# Shaping a nanobody against a bacterial DUF4258 protein

The starting design is a nanobody that meets its target, a bacterial DUF4258 domain-containing protein, with all three binding loops: CDR1, CDR2 and CDR3.

Target sequence: MEIIYRQHAIKRMHERGISEEEIEQAIASGAVIENYPNDTPFASALLLGMAGARAIHVVFADDFQDDIRIIITVYVPDCTIWNEDLKTRRQI

Starting nanobody: QVQLQESGGGLVQAGGSLRLSCVASGRSIERDETVWFRQAPGKERKFVAAIDLGQPFYAESVKGRFTISRDNAKNTVHLQMNSLKPEDTAVYYCHSESLTTLDEYWGKGTQVTVSS

This is the structural model for those sequences.
């Protein structure tokens, strides 16, 4: 599966200090934590993964016809917003 | 068709607060990244704050003073601005970009003026 980056994702990687290598590591060992089945043209998902000790949230969509994964946005989850597992948002 | 409408600007004394709203119509912004920019006279548009899947990001100059939030039921993004300073004086623009189609939309802006 080929990975491509939307221009929006490239901008956010620079702004948030996240490299392609970190995103690839996060995807390789990560798990989907939310699904967005109504997104178009392709359903998208939120993945939690690790690059070393660094937790990364990656939003992506898969185009199964062309066998590509599209990286939509990335960020380091903020522990004041997300619970300690970084999978669900705090209710506090 | 798709419109963003900012409101809540005005004149305020230094140390005061304002709450800006960006109401979207014609589409849901729940899946968008919504960004507040500001532009002072004669200056380039500068990033203020963003909200992306519910997680906020801030320019260093506004951290601790500004809070961005999203109300999906009202299709609205808010910017709570506290401890306002004269250097916060600018036109504030709402920008929303679809995460999947990359369509983007701009509001017309709302003036914020902070007097000393």
């Amino acid at each position: 599966m080929e990975i491509i980056y939307r221009q929006h994702a490239i901008k956010r990687m620079h702004e948030r200090g996240i490299s392609e290598e970190e995103i690839e590591q996060a995807i390789a060992s990560g798990a989907v934590i939310e699904n967005y089945p109504n997104d178009t043209p392709f359903a998208s998902a939120l993945l939690l993964g690790m690059a070393g000790a660094r937790a990364i949230h990656v939003v992506f969509a898969d185009d199964f016809q062309d066998d590509i994964r599209i990286i939509i946005t990335v960020y380091v989850p903020d522990c004041t917003i997300w619970n300690e597992d970084l999978k669900t948002r705090r209710q506090i | 068709q798709v419109q963003l409408q900012e409101s809540g600007g005005g004149l305020v004394q230094a140390g005061g607060s304002l709450r800006l709203s960006c109401v979207a119509s014609g589409r849901s912004i729940e899946r968008d990244e919504t960004v507040w920019f500001r532009q002072a006279p004669g200056k380039e548009r500068k990033f203020v704050a963003a909200i992306d899947l519910g997680q906020p990001f801030y320019a260093e100059s506004v951290k601790g003073r500004f809070t961005i939030s999203r109300d999906n039921a009202k299709n609205t993004v808010h910017l709570q601005m506290n401890s306002l300073k004269p250097e916060d004086t600018a036109v504030y623009y709402c920008h929303s970009e679809s995460l999947t189609t990359l369509d983007e939309y701009w509001g017309k802006g709302t003036q914020v003026t902070v007097s000393s």

Numbering runs sequentially along each chain, without an antibody scheme. CDR1 reaches target Y36, D39 and the helix bearing H8, R12 and R16. CDR2 lies against R16 and the stretch from T73 to W82, while CDR3 meets R6, H8, D39, T40 and I72.

All structures and binding effects here are computed, not measured. Each variant is compared with the reference, the best design so far, and mutations are always in the binder.

## CDR3 and CDR2 at the target surface

Could L to K at position 102 boost affinity for the target?

Result: No, predicted binding stays about level. Lysine rests against target R6 as leucine does, and bringing the two positive charges together has no evident net cost. Leucine stays.

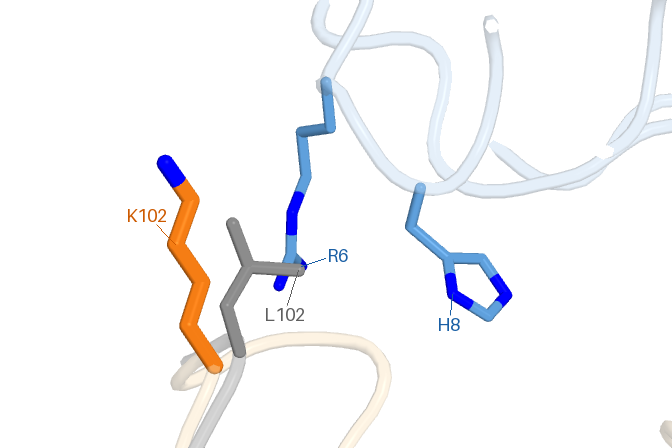
L to K at position 102 near target R6 and H8, with the old side chain gray, the new one orange and target residues blue. Here and below, any dashes link polar atoms that lie close in one sampled model; the text follows the consensus of the predictions, so the two can differ.

Do D to P at position 52, Q to N at 55 and T to S at 101 compromise binding?

Result: Yes, they are predicted to compromise it. In the reference, binder D52 forms a salt bridge with target R16, and binder Q55 hydrogen-bonds to target W82 and the backbone of V76 and D78. The variant cannot be placed reliably, and no single mutation can be blamed.

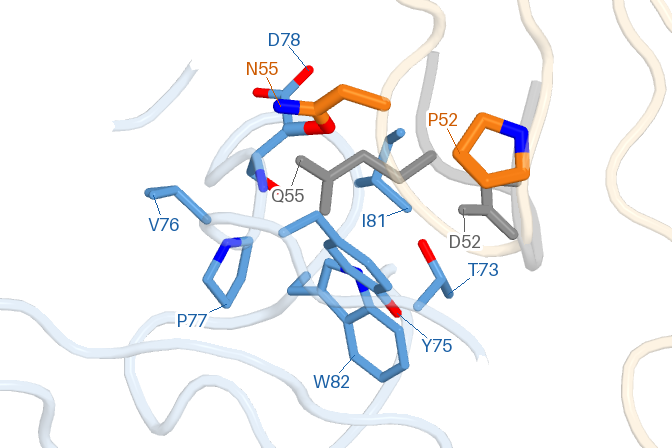
Q to N at position 55 and D to P at 52, with target T73, Y75, D78 and W82.

What's the verdict on Q to I at position 55?

Result: Unfavourable, with weaker predicted binding. No dependable bound structure emerges, but isoleucine cannot make glutamine's side-chain hydrogen bonds to the target loop, a plausible cause.

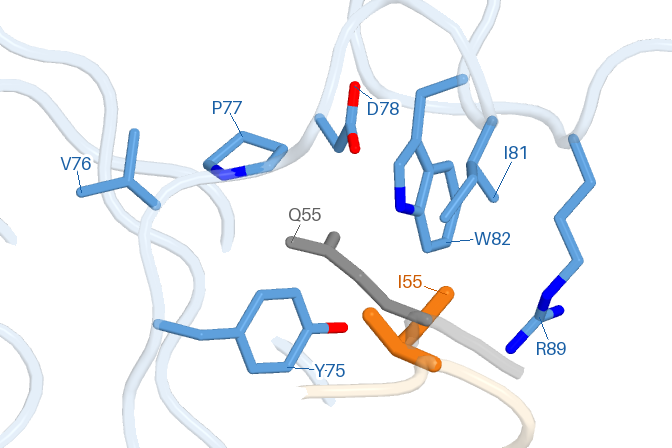
Q to I at position 55, beside target Y75, V76, D78 and W82.

Evaluate L to I at position 53, G to L at 54 and L to I at 102: better binder, worse binder, or equivalent?

Result: Equivalent, as modelled. Position 53 lets go of target Y36, V59 and R89, and position 102 only grazes R6. The new binder L54 settles against target L46 and Y75, perhaps compensating. None is kept.

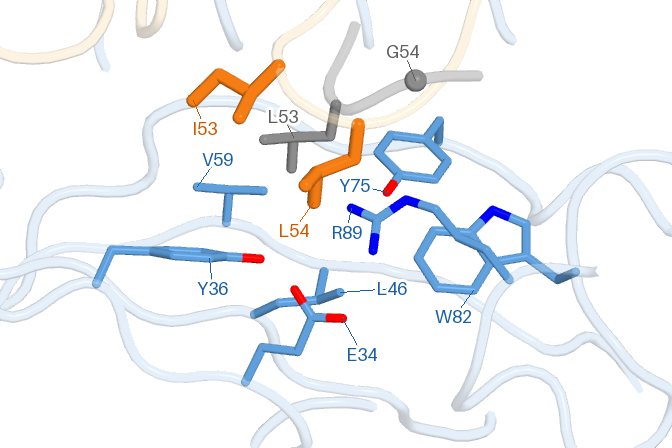
L to I at position 53 and G to L at 54, among target Y36, L46, V59 and Y75.

Could F to T at position 57 strengthen binding?

Result: No, binding is expected to stay level. Phenylalanine lies against target R16 and Y75, whereas threonine just brushes E15 and R16. The ring appears dispensable, though the reference retains it.

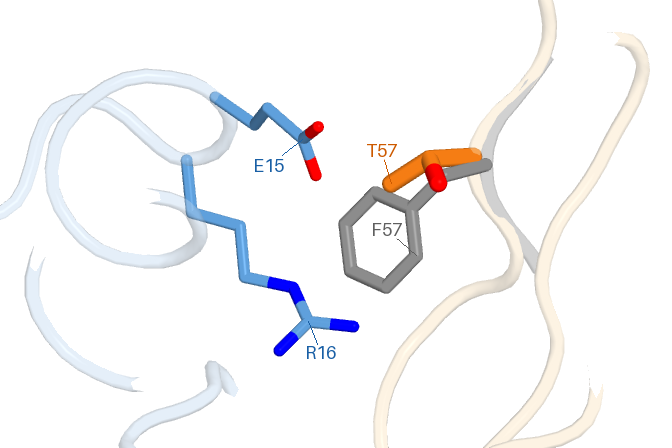
F to T at position 57 near target E15 and R16, with the old binder overlaid on the new pose.

Do D to I at position 52, L to P at 53 and Q to A at 55 weaken binding?

Result: Yes, computed binding is weaker, and the variant's placement is uncertain. The polar groups of binder D52 and Q55 disappear, along with the leucine that meets target Y36 and V59, so their effects cannot be separated here.

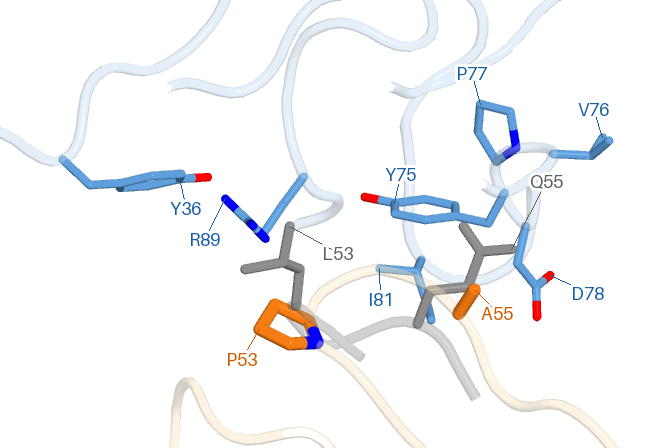
Q to A at position 55 and L to P at 53, with target Y36, Y75, D78 and R89.

What's the verdict on T to N at position 100?

Result: Neutral, with predicted binding about unchanged. Asparagine preserves the contact with target D39 and the hydrogen bond to the T40 backbone, and also bonds to the F42 backbone. The extra contact brings no clear benefit, and threonine stays.

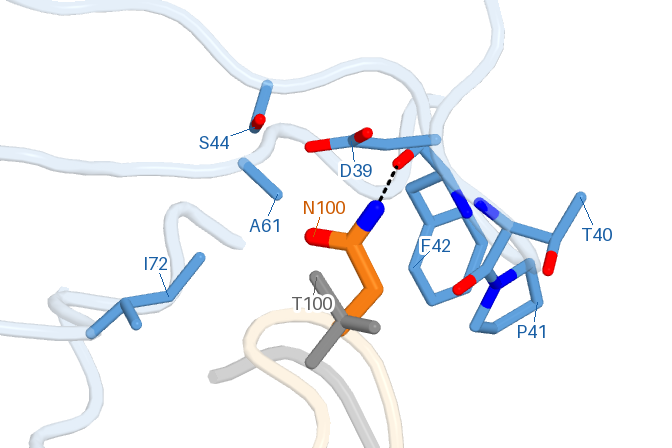
T to N at position 100, beside target D39, T40, P41 and F42.

Evaluate D to S at position 52, G to V at 54 and F to G at 57: better, worse, or equivalent?

Result: A worse binder, by prediction. Side chains that meet target R16, T73 and Y75 shrink or vanish while position 54 gains bulk. Without a trustworthy structure, the cause remains open.

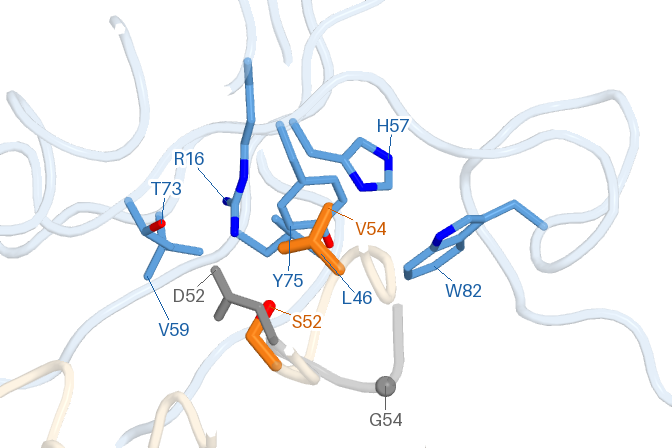
G to V at position 54 and D to S at 52, overlaid on the earlier design's pose near target R16, L46, T73 and Y75.

Could D to I at position 52, alone, boost affinity?

Result: Yes, it is predicted to boost binding. Aspartate's salt bridge with target R16 and hydrogen bond to T73 give way to packing against T73 and Y75, and binder L53 gains contact with target L46. This spot may favor a nonpolar side chain because partly burying a charge is costly. The variant becomes the reference.

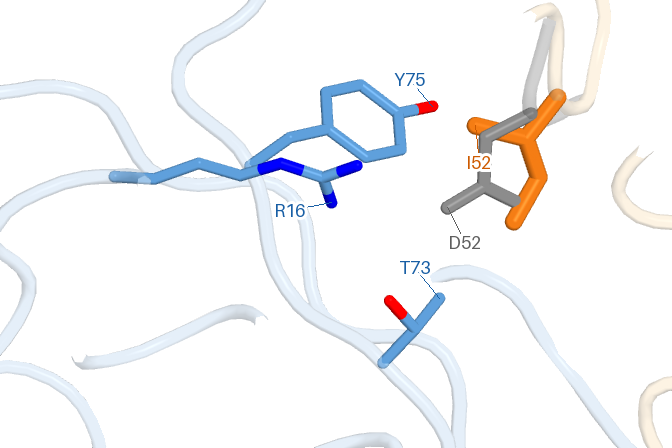
D to I at position 52, with target R16, T73 and Y75.

Do L to V at position 53, F to E at 57 and T to V at 101 compromise binding?

Result: Yes, modelled binding suffers. V53 meets target Y36 and V59 instead of L46, and V101 stays peripheral. E57 trades packing against target R16 and Y75 for a salt bridge with R16, while binder E33 loses its own. The glutamates may compete, but no mutation is isolated.

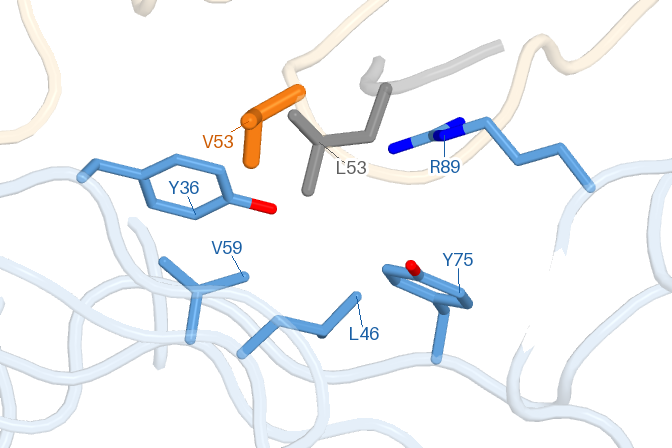
L to V at position 53, among target Y36, L46 and V59.

## Around target H8, D39 and D78

What's the verdict on E to F at position 97 with T to Q at 100?

Result: Favourable: predicted binding improves. Glutamate only skims target H8 in the reference, whereas phenylalanine presses against H8 and I72, ring and aliphatic surfaces that suit an aromatic group. Q100, like threonine, contacts target D39 and the T40 backbone. Both mutations enter the reference.

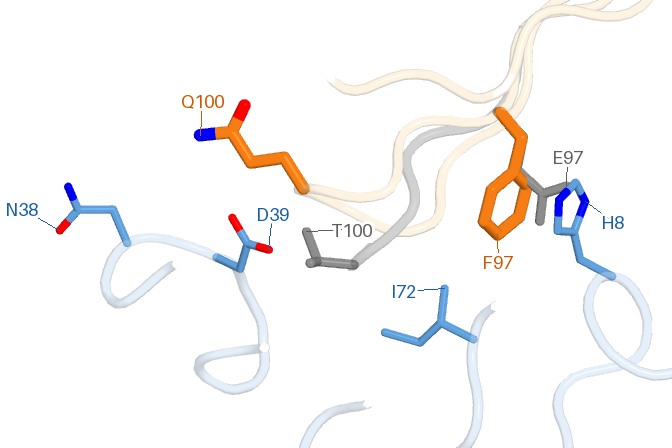
E to F at position 97 and T to Q at 100 near target H8, D39 and I72, with the old binder overlaid on the new pose.

Evaluate Q to E at position 55: better, worse, or equivalent?

Result: A far worse binder, as computed. The packing survives, but the hydrogen bond to the target V76 backbone goes, and a negative charge now sits beside target D78. Since the shape hardly changes, repulsion and the loss of a hydrogen-bond donor are likely causes.

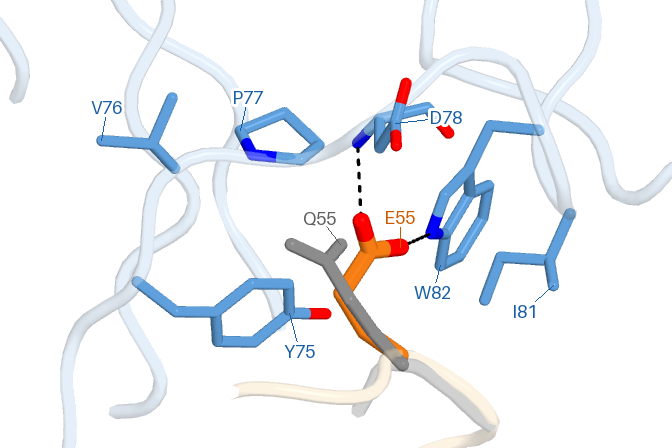
Q to E at position 55, beside target V76, D78 and W82.

Could R to M at position 31 tighten binding?

Result: No, predicted binding holds level. Methionine keeps the contact with target Y36 but gives up the salt bridge to D39. Binder Q100 gains a hydrogen bond to that aspartate, possibly offsetting the loss. Arginine stays.

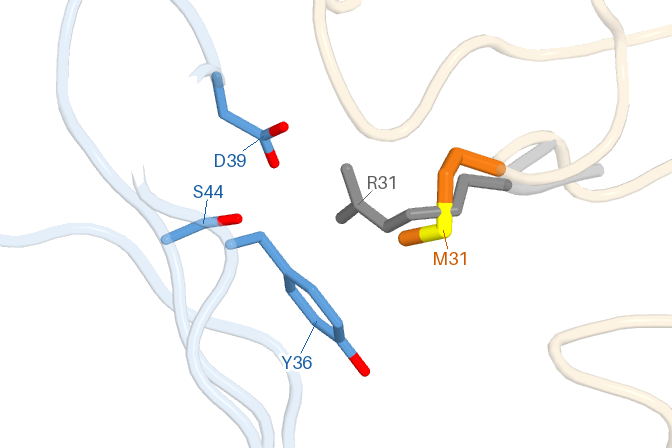
R to M at position 31, with target Y36, D39 and S44.

Does Q to T at position 100 compromise binding relative to the reference?

Result: No, it roughly matches it in the prediction. Both residues touch target D39 and bond backbone to backbone with T40. This reversal suggests that binder F97 supplies the gain from the earlier pair. The reference keeps Q100.

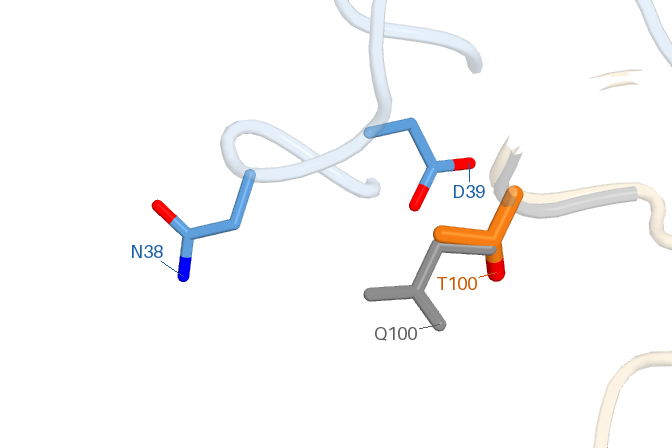
Q to T at position 100, beside target N38 and D39.

## Around target R6, T40 and Y75

What's the verdict on L to K at position 102 in the current reference?

Result: Favourable: computed binding improves, and lysine is carried forward. It keeps leucine's contacts with target R6 and I72 and adds a hydrogen bond to the T40 backbone. The same mutation is neutral in the starting design, so the intervening changes may help lysine reach that backbone.

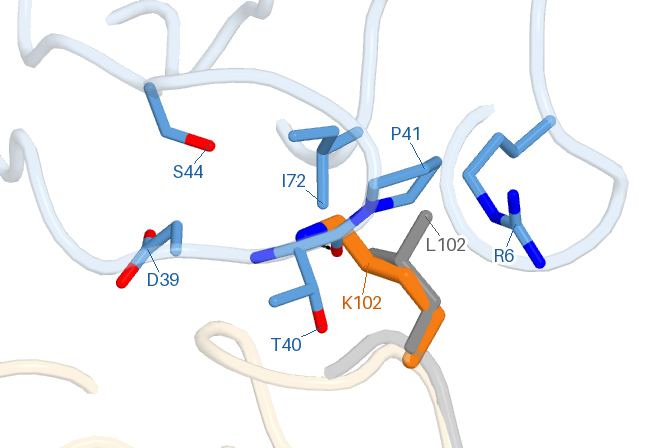
L to K at position 102, with target R6, T40 and I72.

Evaluate I to V at position 52, F to T at 57 and Q to T at 100: better, worse, or equivalent?

Result: A far better binder, by prediction, and the new reference. V52 keeps target Y75 but leaves T73, while T57 keeps target R16 but leaves Y75. T100 adds hydrogen bonds to target D39 and T40, and binder framework residue F47 now meets target E15. Smaller side chains may let the surfaces settle together. The credit belongs to the combination, as each threonine mutation is neutral alone in an earlier reference.

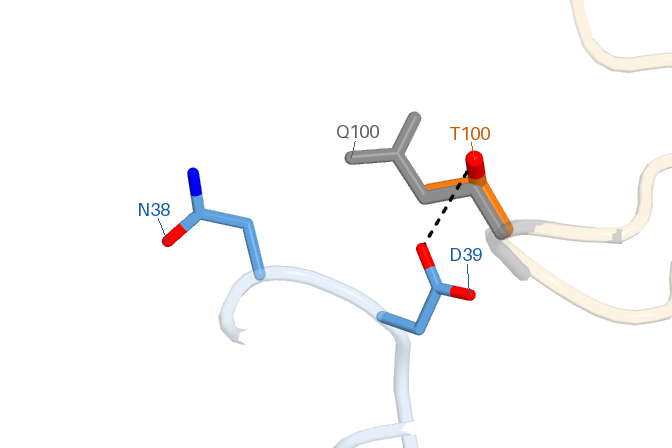
Q to T at position 100, near target N38 and D39.

Could Q to A at position 55 boost affinity?

Result: No, predicted binding falls sharply. Alanine loses glutamine's packing against target Y75 and P77 and its hydrogen bonds to D78, making only a backbone link to V76. A methyl group seems unable to serve this loop, so glutamine stays.

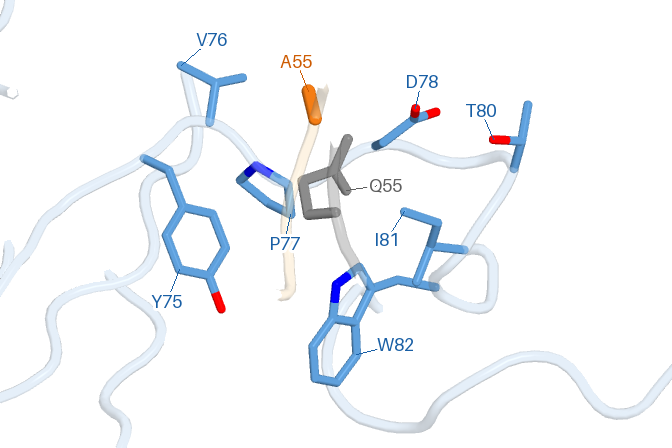
Q to A at position 55, beside target Y75, V76, P77 and D78.

## The whole interface

The best design overall carries D to V at position 52, F to T at 57, E to F at 97 and L to K at 102. It is predicted to bind far better than the start, with a confidently modelled interface.

Final nanobody: QVQLQESGGGLVQAGGSLRLSCVASGRSIERDETVWFRQAPGKERKFVAAIVLGQPTYAESVKGRFTISRDNAKNTVHLQMNSLKPEDTAVYYCHSFSLTTKDEYWGKGTQVTVSS

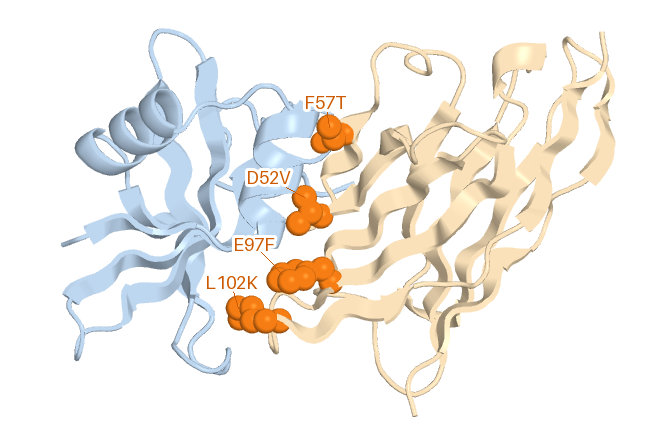
The final complex, with the target pale blue, the binder pale orange and side chains that differ from the start as orange spheres.

What does this target want from a binder?

The predictions favor glutamine at binder position 55, a neutral amide that lies against target Y75 and P77 and hydrogen-bonds to D78. They favor branched nonpolar valine or isoleucine at position 52, against target Y75, and phenylalanine at 97, against target H8 and I72. In that setting, lysine suits position 102, reaching the target T40 backbone, and threonines at 57 and 100 do well together with valine at 52. Positions 31 and 100 tolerate the alternatives tried.

The predictions argue against replacing binder Q55, especially with glutamate or alanine, and against assuming that a salt bridge beats nonpolar packing. A mutation that looks neutral can be worth retesting once its neighbours change.